Engineer: The target is a DUF4440 domain-containing protein from Micrococcales: MVGRMDDLTELAWRGEEALLSPGVRGSETRLRELLAPDFSEIGQSGRRWDRAEVVAALVDDIEADAEVRISERGARVISLDTVLLTYRLQFGGRTSLRSSLWRRTGESVQCFFHQGTPAARDTSSSDRISGNTLEP

The starting design is a 71-residue minibinder: MSAREEIMAVAEELMAKAKSERLRRKLQKIYDAAKNPGSTREDILELLADLDASPRPGAGYLLFSYIEEVR

How does it sit?

Analyst: Every structure and outcome here is computed, not measured. The binder's loop from D52 to P57 lies across the target's strands, reaching target E41, Q44, W49 and F91. Binder helix 4 meets target Q44, S45, F91 and R94, while helices 1 and 2 sit by target D60 and I62.

Engineer: With that as the baseline, what does D52M+L62V do? Binder D52 hydrogen-bonds to target Q44 and S45, and L62 in helix 4 rests against target F91.

Analyst: It is predicted to weaken binding greatly. No reliable pose emerges, and neither mutation can be blamed individually.

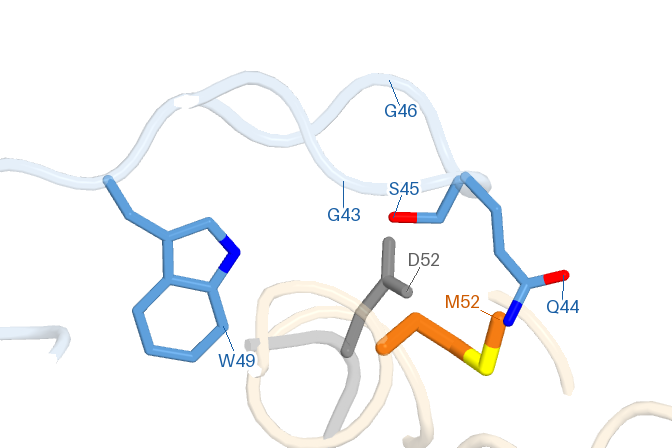
D52M overlaid on the earlier pose near target Q44 and S45, with the old side chain gray, the new one orange and target residues blue. The close-ups each come from a single predicted structure, whose polar contacts are dashed; only those that persist from model to model count as bonds in the text.

Engineer: And L23M+F64I? L23 in helix 2 touches target I62, and F64 in helix 4 touches target Q44 and S45.

Analyst: Predicted binding is improved, so this mutant becomes the baseline. Both positions keep their partners, and M23 adds target D60. Binder R56 also rearranges, losing its salt bridge to target E63. The more flexible methionine or smaller isoleucine may fit better, but their effects aren't separated.

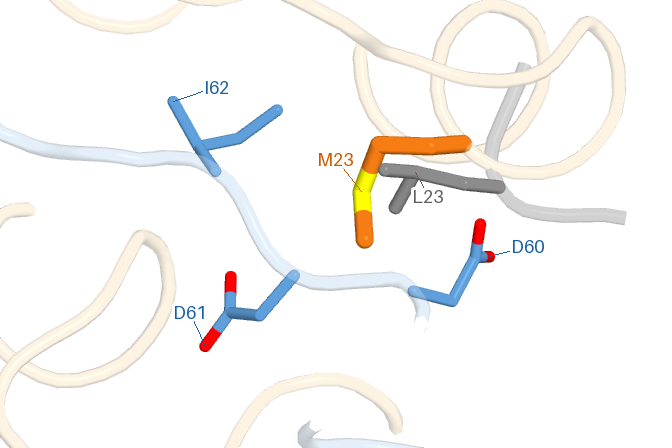
L23M beside target D60, D61 and I62.

Engineer: A49 in helix 3 contacts target R47. What about A49V?

Analyst: That is predicted to impair binding. Valine still touches target R47, so the contacts don't explain it, though beta-branched residues generally suit helices less well than alanine.

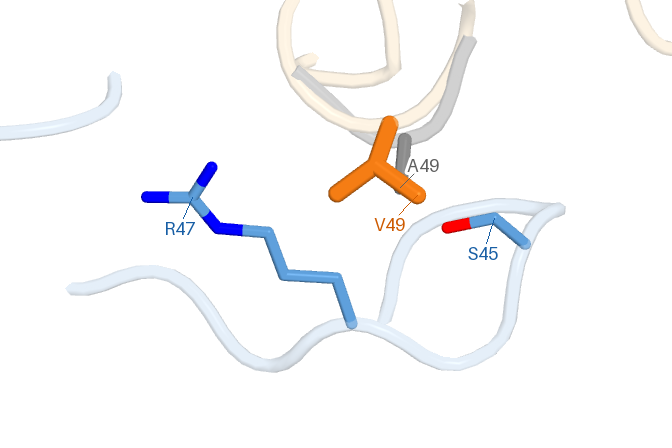
A49V near target S45 and R47.

Engineer: How does D50S+L62P fare? D50 in helix 3 forms a salt bridge with target R47, and binder L62 meets target F91.

Analyst: Predicted binding is sharply reduced, with no dependable pose. Serine cannot form that bridge and proline may distort helix 4, so either could be responsible.

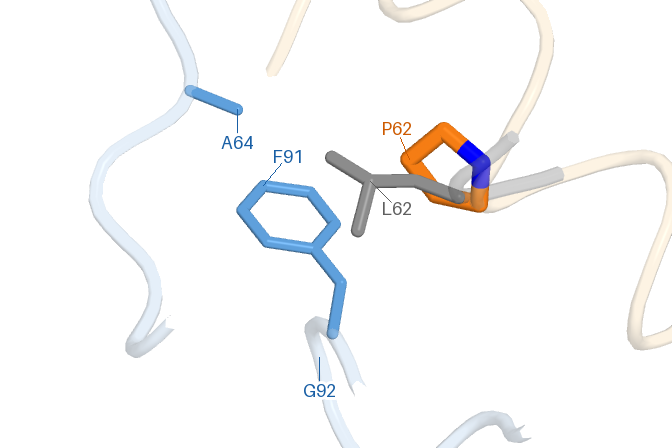
L62P overlaid on the earlier pose near target A64, F91 and G92.

Engineer: What about A49I, at the alanine beside target R47?

Analyst: It is predicted to destabilize the complex. Isoleucine touches target S45 instead. Like valine, it is larger and beta-branched, suggesting that this helical position prefers alanine's compact shape.

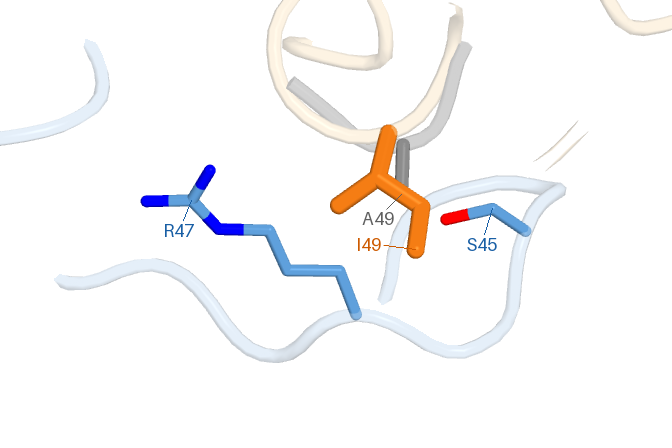
A49I near target S45 and R47.

Engineer: And R56G? This loop arginine touches target L19, R25 and L58, and hydrogen-bonds to the L58 backbone.

Analyst: The mutation is predicted to strengthen binding and joins the baseline. Glycine only grazes the target, but the binder's P55 backbone now bonds to target R25, binder P57 reaches target V68, and binder K17 pairs with target D65. Removing a positive charge beside target R25 probably relieves repulsion and lets the loop settle.

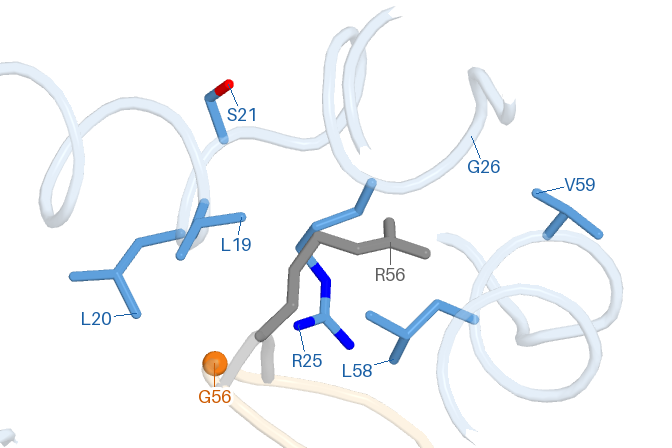
R56G among target L19, L20, R25 and L58.

Engineer: Y61 in helix 4 lies against target L89, F91, R94, S96 and R98, bonding to the backbones of L89 and R94. What does Y61F do?

Analyst: Predicted binding is essentially unchanged, and tyrosine stays. Phenylalanine loses those hydrogen bonds but keeps the packing and adds target T95, suggesting that the ring matters more than the hydroxyl.

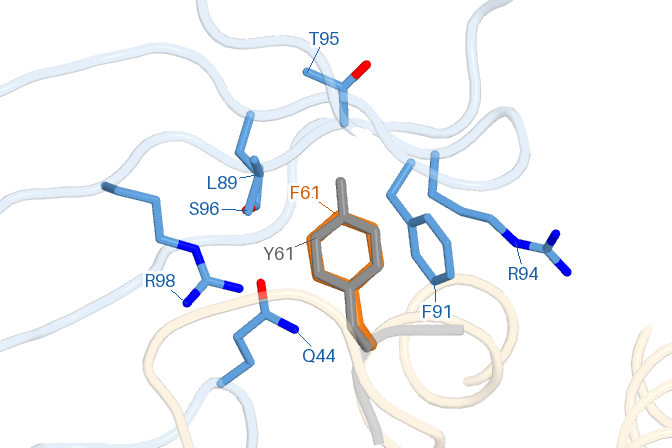
Y61F among target L89, F91, R94 and S96.

Engineer: What about E13R+L62A? E13 in helix 1 just brushes target L134, while binder L62 leans on target F91.

Analyst: The pair is predicted to impair binding severely. Neither new residue keeps a consistent target contact. Losing leucine's hydrophobic contact is a plausible cause, although this mutant alone cannot exclude the charge reversal.

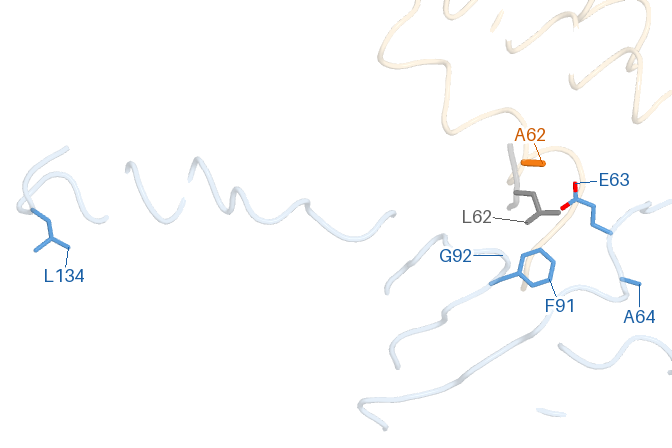
L62A near target A64, F91 and G92.

Engineer: And R22K+I67H? R22 in helix 2 grazes target D60, and I67 in helix 4 has no lasting target contact.

Analyst: Predicted binding falls steeply, and the pose is uncertain. The old contacts don't explain that. A polar histidine might disturb the binder's own packing, but that is conjecture.

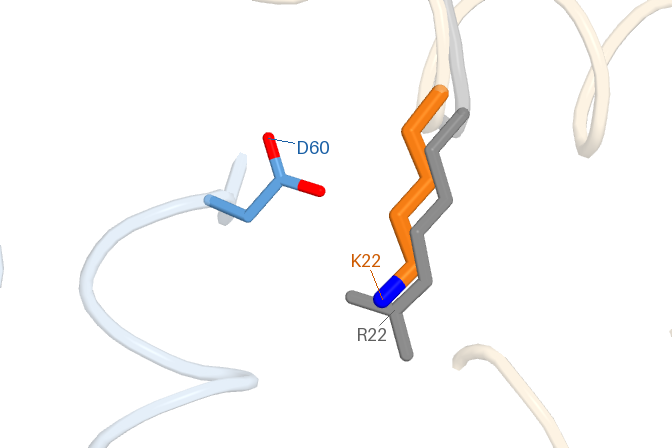
R22K beside target D60.

Engineer: E69 in helix 4 forms salt bridges with target R94 and R121. What happens with E69R?

Analyst: It is predicted to destabilize the complex greatly. Both bridges vanish and the new arginine sits near target R94, probably turning attraction into repulsion. Binder K17 also loses its bridge to target D65.

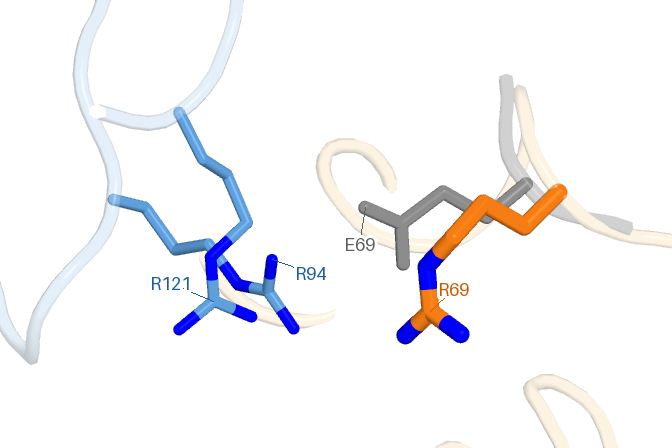
E69R near target R94 and R121.

Engineer: How about P57S? The loop proline touches target L20, R25, V68 and F91, and its backbone bonds to R25.

Analyst: Predicted binding is much reduced. Serine retains only the contact with target F91. Proline likely supplies both a nonpolar surface and a rigid bend that positions the loop.

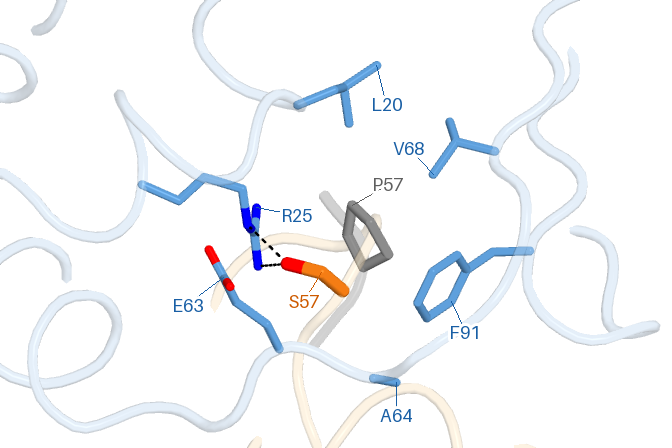
P57S among target L20, R25, V68 and F91.

Engineer: And L62A alone, at the leucine against target F91?

Analyst: This is predicted to weaken binding greatly. Alanine loses target F91 and only skims target R94. The mutation is therefore damaging without E13R, probably because a methyl group cannot reach the aromatic ring.

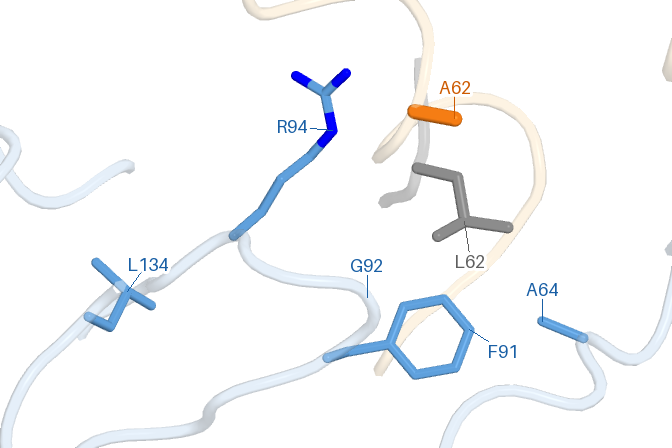
L62A near target F91, G92 and R94.

Engineer: What does D52E do? The loop aspartate touches target G43 and hydrogen-bonds to target S45, W49 and the backbones of Q44 and S45.

Analyst: Predicted binding drops sharply. Glutamate still bonds to target Q44 and, through its own backbone, to W49, but loses its bonds to S45. With the charge preserved, the extra length seems to misplace the carboxylate in this target loop.

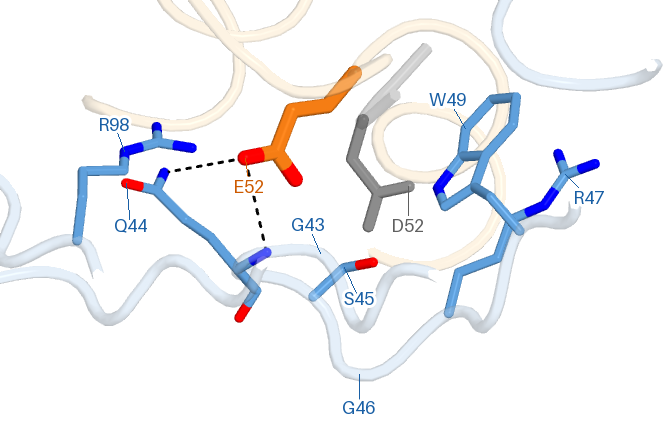
D52E beside target G43, Q44, S45 and W49.

Engineer: And A18Y+D52L? A18, in the loop after helix 1, lightly contacts target I62, while binder D52 holds target Q44, S45 and W49.

Analyst: That mutant is predicted to impair binding severely and has no trustworthy pose. Leucine cannot reproduce aspartate's side-chain hydrogen bonds, though the bulky tyrosine may also contribute.

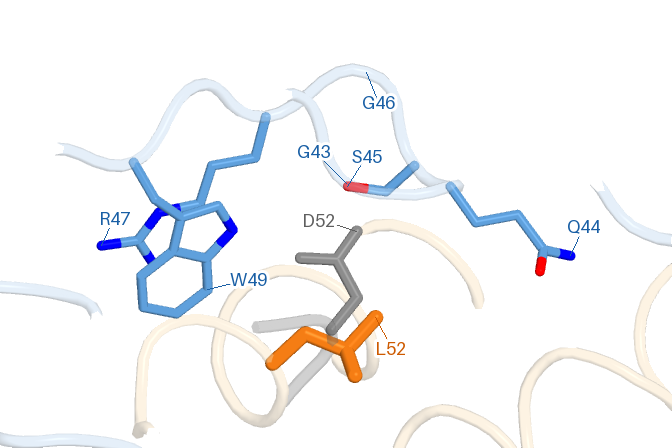
D52L overlaid on the earlier pose near target Q44, S45 and W49.

Engineer: The binder's loop residue S54 bonds to target E41 through both backbone and side chain. What about S54G?

Analyst: It is predicted to stabilize the complex and is carried into the baseline. The backbone bond to target E41 survives, binder P55 gains target F39, and binder D52 nestles against target Q44 and S45 while losing its bond to W49. Glycine's backbone freedom may allow a closer fit.

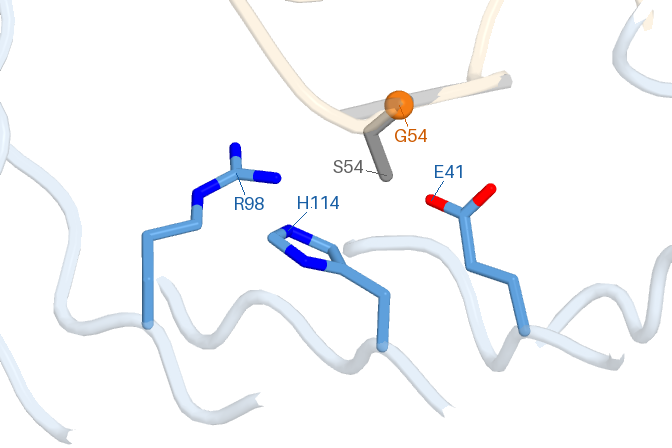
S54G near target E41, R98 and H114.

Engineer: How does A53P+Y61F fare? A53 in the binder's loop touches target W49, and binder Y61 now bonds to target L89, R94 and S96.

Analyst: Predicted binding is reduced. Proline adds target A57 and L58, and phenylalanine keeps the ring contacts without the hydrogen bonds. Binder G56 loses its backbone bond to target R25. Since Y61F was neutral on an earlier baseline, proline is the likelier cause.

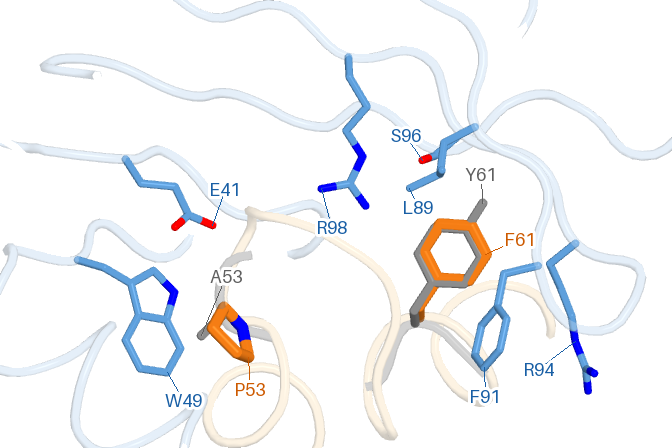
A53P+Y61F near target E41, W49, F91 and R94.

Engineer: And S65P? This helix 4 serine touches and hydrogen-bonds to target R94.

Analyst: Predicted binding stays about the same, so serine remains. Proline loses the bond but touches target R94 and P118, so added packing may offset the loss.

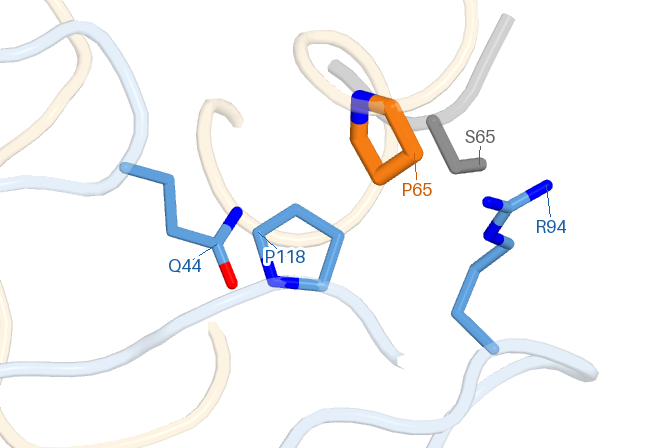
S65P near target Q44, R94 and P118.

Engineer: What about A53P by itself, at the alanine against target W49?

Analyst: It is predicted to weaken binding greatly. Proline touches target W49, V54, A57 and L58, but packing is lost between binder D52 and target S45, and between binder Y61 and target L89. Stiffening the loop here may displace those anchors. The contacts don't establish why the loss is milder alongside Y61F.

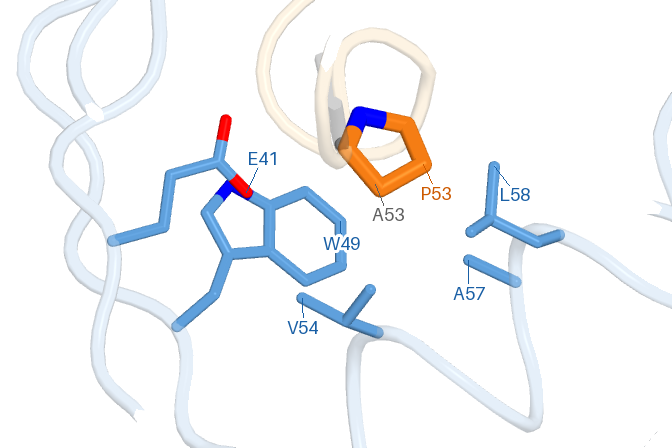
A53P among target W49, V54, A57 and L58.

Engineer: And Q28R+Y61F? Q28 in helix 2 has no persistent target contact, and binder Y61 sits on the target's strands around F91 and S96.

Analyst: Predicted binding is effectively unchanged, and the baseline stands. Arginine finds no regular partner either. Phenylalanine loses the hydrogen bonds and target R98 but keeps most of the packing, again suggesting that the ring does the work.

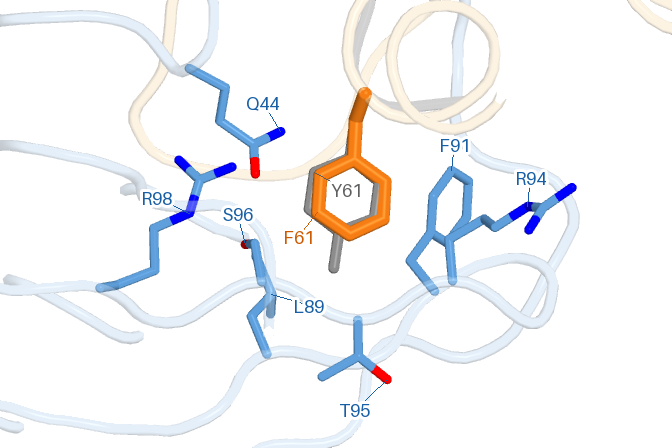
Y61F among target L89, F91, R94 and S96.

Engineer: Which design is best overall?

Analyst: The one carrying L23M+S54G+R56G+F64I, with a confidently modelled interface and predicted binding far better than at the start: MSAREEIMAVAEELMAKAKSERMRRKLQKIYDAAKNPGSTREDILELLADLDAGPGPGAGYLLISYIEEVR

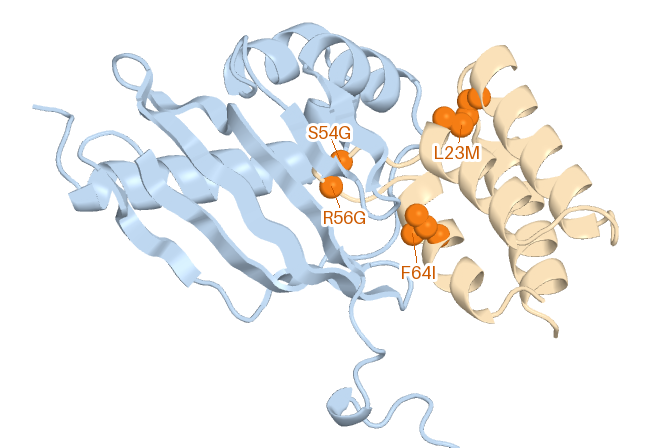
The final complex, with the target pale blue, the binder pale orange and side chains that differ from the start as orange spheres.

Engineer: What does this target want from a binder?

Analyst: The predictions favor a closely fitted binder loop: aspartate at 52 for target Q44 and S45, alanine at 53 against target W49, glycines at 54 and 56 near target E41 and R25, and proline at 57 against target F91. In helix 4 they favor an aromatic ring at 61, leucine at 62 to reach target F91, and glutamate over arginine at 69, although its salt bridges are not seen in the final model. Methionine at 23 and isoleucine at 64 are supported only as a pair.

They disfavor positive charge beside target R25 or R94 and, in the binder, beta-branching at 49, a longer side chain at 52, proline at 53 and a smaller residue at 62. Here, loop shape and charge appear to matter more than simply adding contacts.